User: What is the target, and where does the binder sit on it? These are the starting sequences.

Target: MSDREEQLLALDRQIRDRESRTAEDLATIRVLSEQWASYAHVMRVHSERFEEAGVRLDAKNYFVQKGLAASRELDAYVSRLAGDHAELLDETERSLRSASEAELERLRREKADVSWG

Starting binder: MSKKDKKAFFEMFVNMLKKQIKFFKKLRKKWIKLLKDYKERYGDDGDDEVKKSLKRLNEYDKEFQKFADKVFKDFKEYIEED

The predicted pose of the binder on its target:
Amino acid sequence: MSDREEQLLALDRQIRDRESRTAEDLATIRVLSEQWASYAHVMRVHSERFEEAGVRLDAKNYFVQKGLAASRELDAYVSRLAGDHAELLDETERSLRSASEAELERLRREKADVSWG
Amino acid sequence: MSKKDKKAFFEMFVNMLKKQIKFFKKLRKKWIKLLKDYKERYGDDGDDEVKKSLKRLNEYDKEFQKFADKVFKDFKEYIEED
Repeated sequence: MSDREEQLLALDRQIRDRESRTAEDLATIRVLSEQWASYAHVMRVHSERFEEAGVRLDAKNYFVQKGLAASRELDAYVSRLAGDHAELLDETERSLRSASEAELERLRREKADVSWG
Repeated sequence: MSKKDKKAFFEMFVNMLKKQIKFFKKLRKKWIKLLKDYKERYGDDGDDEVKKSLKRLNEYDKEFQKFADKVFKDFKEYIEED
């Protein structure tokens, strides 16, 4: 096997490895996005159930009112956290795709150069 | 409102906090792994995003702990006053 053939095989392996790692990272971003949305939804449902329970017990009771205020504050924290991370995931995905495309183009250009020479 | 009712209501809130903590820990672990893998693959180009994300996660964790401590103190005092 010639040195050129070894170089081409190594570059092909590098391209395939990069494509595979990129696909794995994008799949992880998709899972995280779904989990953040699920997290926000589940916590909202629990907050609603907690408020309903408090109203059934005694909506004007001071203890209940303190609980409802705490629950609403928790919901606000969860909503803010989920929103912040949705934005970070979008930015991370764009950055990952851009960096991956640039590296794959570099590898394919190097492969073409080796093939020519 | 009976002491039994106050304790049951408090336990519902505690269960909500446990669920939040469980979800946050799970998401934090996966997020840190993704950012670590990204930094390994792309070097310093991703480093600022990793640092910003970790700082935000740590700030949220501190805010949440203060919130939880305050709520537990308030609920405990009110239950004991009855």

Expert: The target is a putative membrane-anchored protein from Leifsonia, or possibly one domain of it. The site is a long, mostly helical surface, running from a hydrophobic patch around Phe50 and Phe63, past Trp36 and Tyr39, to a more polar region around Asp25 and Ser95. The 82-residue minibinder lays two helices along it.

All structures and outcomes here are computed, with binding judged by scoring modelled complexes rather than by measurement. Each trial is compared with the template, meaning the best design so far.

User: What happens on changing binder lysine 19 to glutamate?

Expert: Predicted binding is about the same, so the template stays. Lys19, in the first helix, rests against target His46, whereas Glu19 has no lasting partner. Binder Trp31 also loses touch with target Leu32. Neither contact seems decisive here.

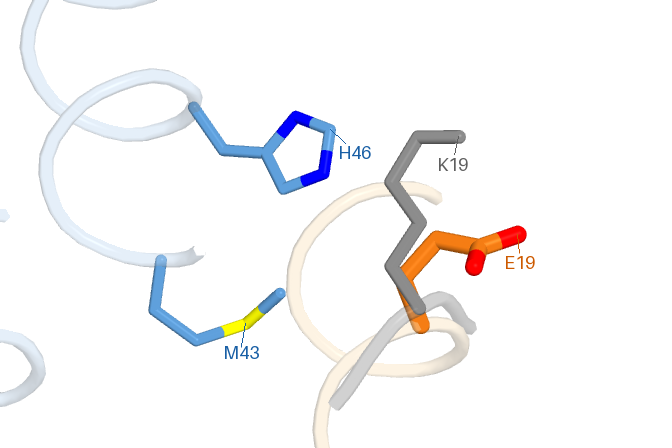
Lysine 19 to glutamate, with the old side chain in gray, the new one in orange, and target Met43 and His46 in blue. The close-ups each come from a single predicted structure, whose polar contacts are dashed; the text follows the consensus of the predictions, so the two can differ.

User: And phenylalanine 67 to valine?

Expert: This is a better predicted binder and becomes the template. Phe67, in the second helix, lies against target Glu73, Leu74 and Tyr77, while valine reaches only Tyr77. Farther away, binder Glu49 meets target Ser95 and binder Ser53 gains a hydrogen bond to target Thr92, though binder Tyr42 leaves target Leu96. The smaller side chain may let the helices settle differently.

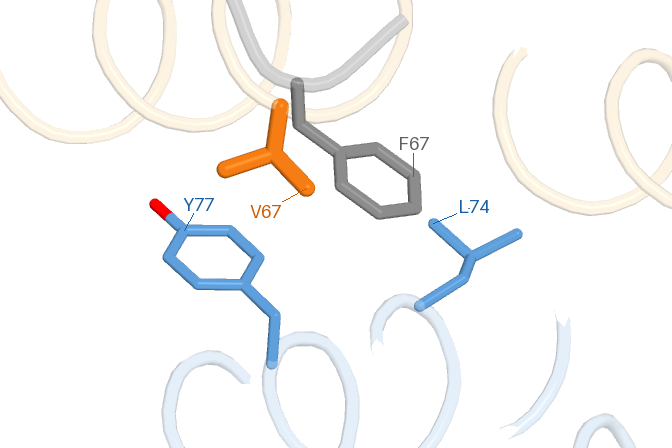
Phenylalanine 67 to valine beside target Leu74 and Tyr77, with the old binder laid onto the new pose.

User: How does phenylalanine 13 to histidine fare?

Expert: Predicted binding is far weaker, and the swap is dropped. Phe13, in the first helix, nestles among target Phe50, Ala70 and Ser71. With histidine the binder cannot be placed reliably, so its contacts are unknown. A polar ring probably suits this hydrophobic patch poorly.

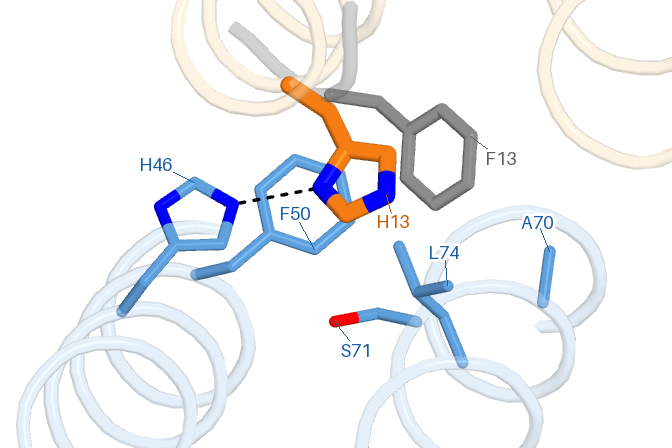
Phenylalanine 13 to histidine among target His46, Phe50, Ala70, Ser71 and Leu74.

User: What about phenylalanine 75 to glutamine?

Expert: It comes out behind in the prediction, so Phe75 stays. That ring, late in the second helix, covers target Phe63 and Gly67. Glutamine instead touches target Ala70 and hydrogen-bonds to the backbone of Lys66, while binder Phe13 loses target Ser71. The new bond apparently cannot replace the ring's fit.

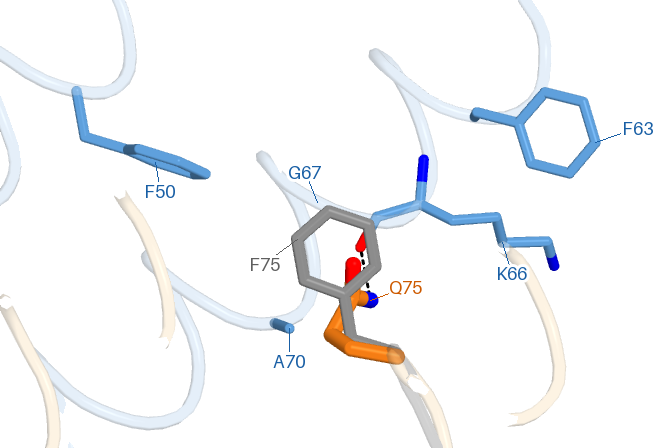
Phenylalanine 75 to glutamine near target Phe63, Lys66, Gly67 and Ala70.

User: What does leucine 34 to valine do?

Expert: The score is essentially level, and the template keeps leucine. Leu34, in the first helix, contacts target Asp25, Thr28 and Ile29, and the shorter valine only grazes the latter two. Gains elsewhere, including a salt bridge from binder Lys52 to target Glu91, may offset the loss.

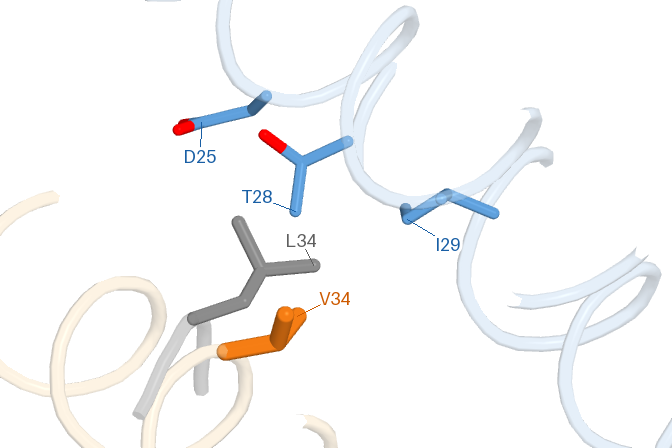
Leucine 34 to valine beside target Asp25, Thr28 and Ile29.

User: And tyrosine 60 to lysine?

Expert: Predicted affinity decreases, so the swap is discarded. Tyr60, in the second helix, spans target Leu81, Asp84 and His85. Lysine forms a salt bridge with Asp84 but gives up Leu81. Binder Leu57 also loses target Leu88, and binder Ser53 its bond to target Thr92. The broad ring seems worth more here than a charge pair.

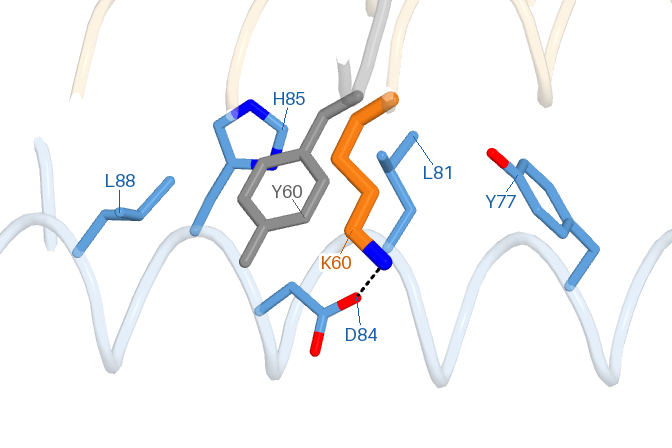
Tyrosine 60 to lysine with target Tyr77, Leu81, Asp84, His85 and Leu88.

User: How does phenylalanine 75 to leucine turn out?

Expert: It is a poorer predicted binder and is not kept. Leucine retains target Phe63 and Gly67 and adds Lys66, so the contacts do not explain the drop. Since glutamine also falls behind, the position may need an aromatic ring's size or flatness as well as hydrophobicity.

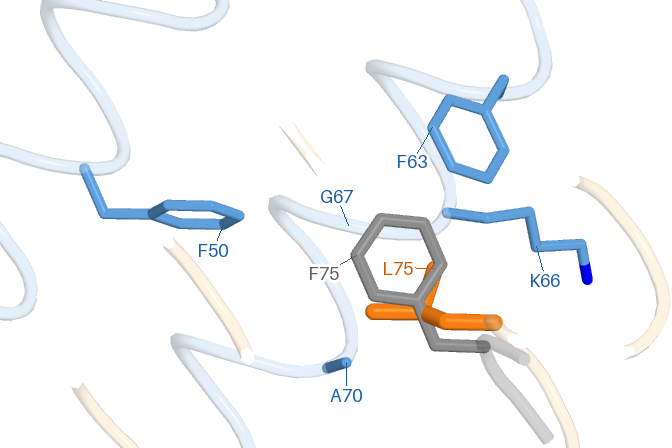
Phenylalanine 75 to leucine near target Phe50, Phe63, Lys66 and Gly67.

User: What comes of aspartate 37 to arginine?

Expert: Predicted binding is stronger, and Arg37 joins the template. Asp37, in the first helix, has no stable contact, and in the starting design it lies near the similarly negative target Asp25. Arginine forms salt bridges with target Glu24 and Asp25 and a hydrogen bond to Thr28. A long, positive side chain plausibly complements this acidic patch, although contacts elsewhere also shift.

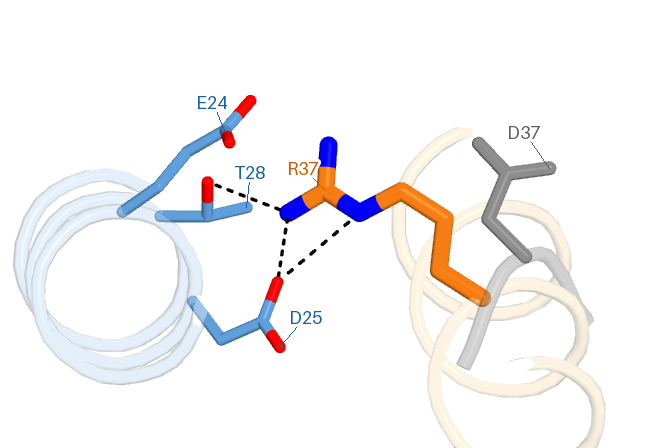
Aspartate 37 to arginine beside target Glu24, Asp25 and Thr28.

User: And phenylalanine 24 to tyrosine?

Expert: This design is superior by the score and becomes the template. Phe24, in the first helix, touches target Trp36 and Tyr39. Tyrosine keeps both and extends to target Leu81 and His85, while binder Ser53 regains its bond to target Thr92. The added hydroxyl shows no hydrogen bond of its own, so the benefit may come from filling the space more fully.

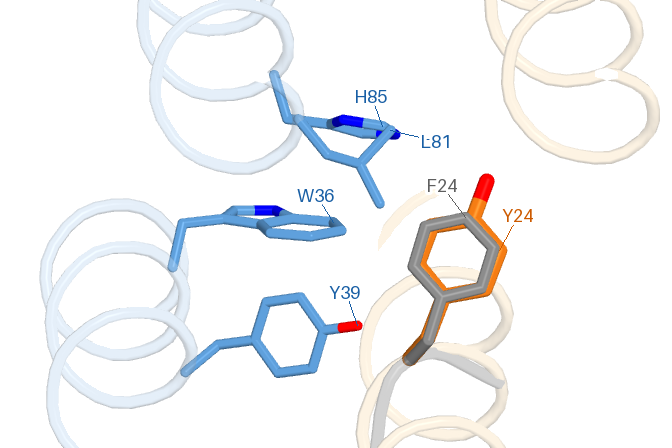
Phenylalanine 24 to tyrosine among target Trp36, Tyr39, Leu81 and His85.

User: What about glutamate 49 to phenylalanine?

Expert: Predicted affinity hardly moves, so Glu49 remains. Early in the second helix, it contacts target Thr92 and Ser95, with a hydrogen bond to Thr92. Phenylalanine loses that bond but also leans on target Glu91, whose salt bridge passes from binder Lys52 to Arg56. Added packing and lost polar bonding may roughly cancel.

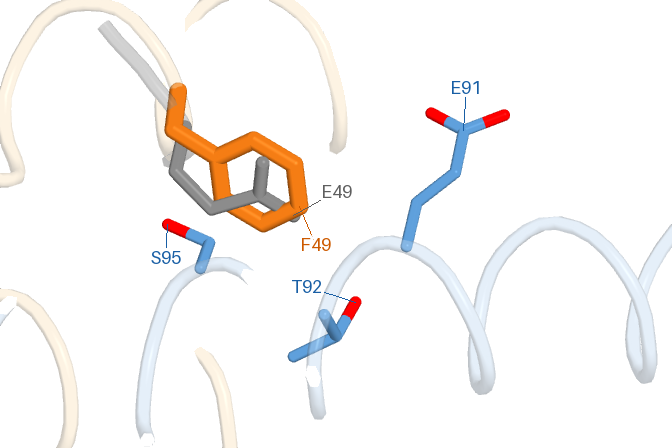
Glutamate 49 to phenylalanine beside target Glu91, Thr92 and Ser95.

User: How does tyrosine 78 to glutamate do?

Expert: It roughly ties with the template in the prediction and is not adopted. Tyr78, near the end of the second helix, meets target Tyr62, Phe63 and Lys66. Glutamate loses only Tyr62, suggesting that this contact is dispensable.

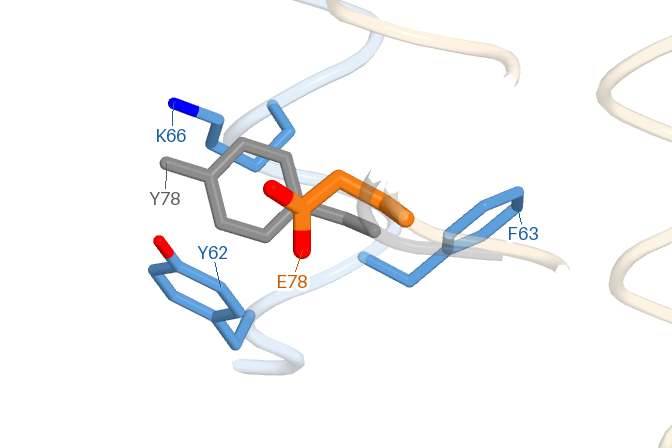
Tyrosine 78 to glutamate near target Tyr62, Phe63 and Lys66.

User: And isoleucine 79 to threonine?

Expert: Predicted binding is much the same, leaving the template as it is. Both side chains branch close to the backbone and both touch target Phe63, which may be why the smaller, more polar threonine can stand in.

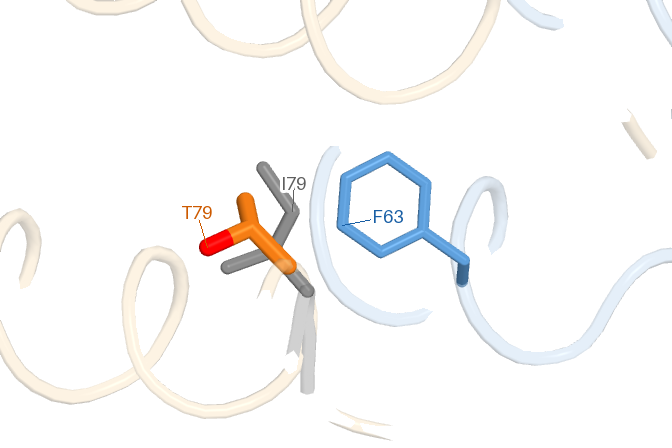
Isoleucine 79 to threonine beside target Phe63.

User: What happens with glutamine 20 to alanine and tryptophan 31 to glutamine together?

Expert: The pair comes out ahead in the prediction, and both swaps enter the template. Both lie in the first helix. Ala20 keeps the contact with target Met43 and the backbone hydrogen bond with target Tyr39, but no longer presses against that tyrosine. Trp31 sits among target Leu32, Trp36, His85, Leu88 and Leu89. Gln31 still touches Leu32 and Leu89, and now hydrogen-bonds to Trp36 and the backbone of His85.

Binder Lys19 and Phe23 also gain contact with target Met43, while binder Tyr24 loses target Tyr39. Reduced bulk and well-placed polar groups may improve the fit, but neither swap can be credited alone.

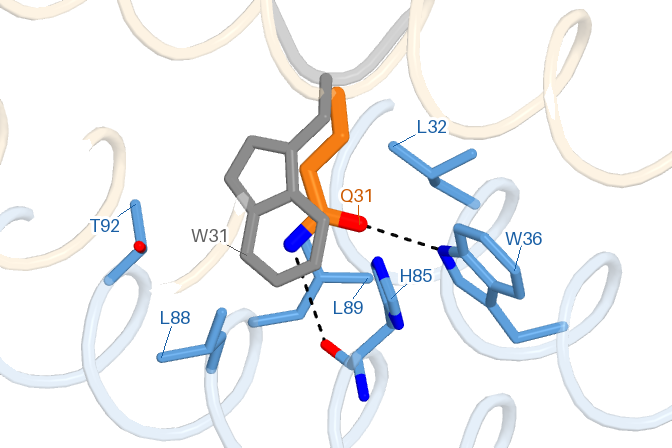
Tryptophan 31 to glutamine among target Leu32, Trp36, His85, Leu88, Leu89 and Thr92.

User: What about tyrosine 38 to phenylalanine combined with tyrosine 78 to glutamate?

Expert: The score shows no real change, and neither is carried forward. Tyr38, late in the first helix, lies along target Thr92, Ser95 and Leu96, hydrogen-bonding to the side chain and backbone of Ser95. Phenylalanine loses that bonding but adds target Ala99. Glu78 again gives up target Tyr62, a loss tolerated in its earlier trial.

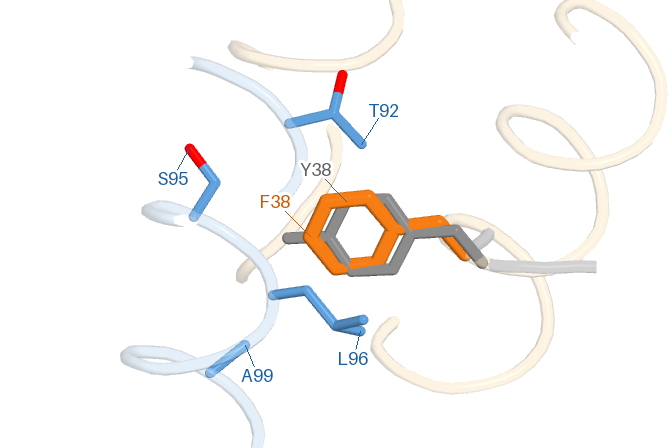
Tyrosine 38 to phenylalanine, from the paired swap, with target Thr92, Ser95, Leu96 and Ala99.

User: And phenylalanine 10 to tyrosine?

Expert: It is a comparable predicted binder, so Phe10 stays. Either ring at this first-helix position only brushes target Phe63, so the hydroxyl probably has little chance to affect the interface.

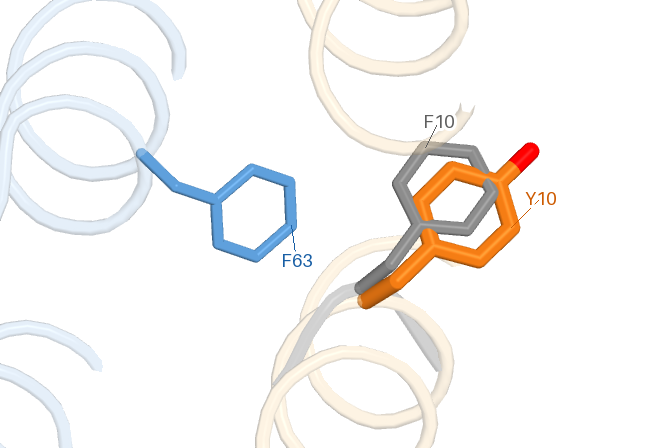
Phenylalanine 10 to tyrosine near target Phe63.

User: What does tyrosine 38 to phenylalanine do alone?

Expert: Predicted affinity holds about steady, and the template is unchanged. The ring again keeps target Thr92, Ser95 and Leu96 and trades the hydrogen bonding for contact with Ala99. The hydroxyl therefore appears optional when the ring remains.

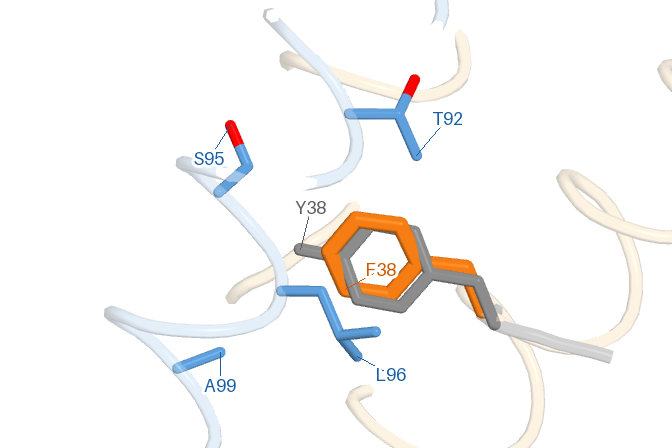
Tyrosine 38 to phenylalanine beside target Thr92, Ser95, Leu96 and Ala99.

User: How about leucine 27 to isoleucine?

Expert: It comes out about even in the prediction and is not kept. Both isomers, midway along the first helix, contact target Gln35, Trp36 and Tyr39. Binder Tyr24 gains a hydrogen bond to target His85 while binder Lys30 loses its bond to target Gln35, so nearby changes may balance.

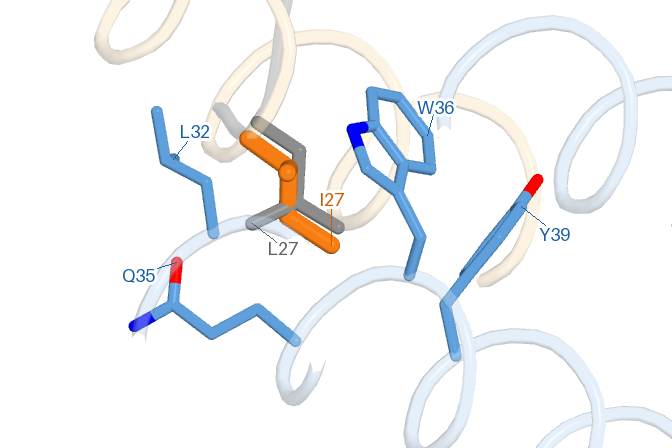
Leucine 27 to isoleucine with target Leu32, Gln35, Trp36 and Tyr39.

User: Which design is best overall?

Expert: It is the template as it now stands: MSKKDKKAFFEMFVNMLKKAIKFYKKLRKKQIKLLKRYKERYGDDGDDEVKKSLKRLNEYDKEFQKVADKVFKDFKEYIEED

It carries phenylalanine 67 to valine, aspartate 37 to arginine, phenylalanine 24 to tyrosine, glutamine 20 to alanine and tryptophan 31 to glutamine. It is a far better predicted binder than the start, and its interface is modelled with confidence.

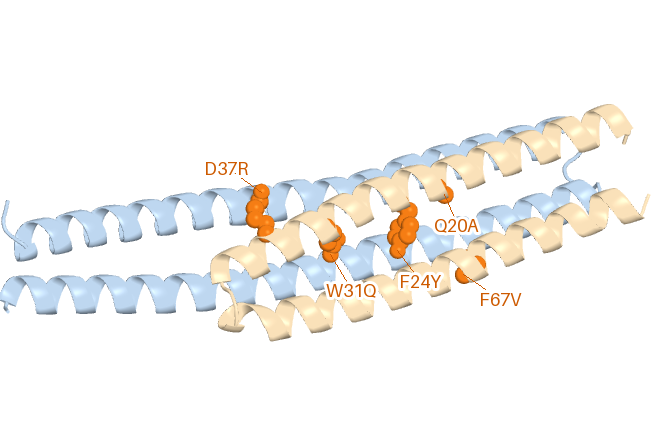
The whole final complex, with the target in pale blue, the binder in pale orange and side chains that differ from the start as orange spheres.

User: So what does this target want from a binder?

Expert: The predictions favor aromatic binder residues at key places: Phe13 against target Phe50, Phe75 against target Phe63, and Tyr60 across target Leu81 and His85. Binder Phe9 and Met16 also line the hydrophobic patch, though no trial tests them.

They also favor a positive Arg37 facing target Asp25, Tyr24 reaching from target Trp36 to His85, and a compact Val67 beside target Tyr77. Small Ala20 and polar Gln31 are supported as a pair. Binder positions 10, 19, 27, 34, 38, 49, 78 and 79 tolerate the swaps tried, without a clear gain.

The predictions argue against histidine at binder position 13 above all, and also against glutamine or leucine at 75, lysine at 60 and aspartate at 37. A new hydrogen bond or salt bridge need not raise predicted affinity if it costs a well-fitted ring.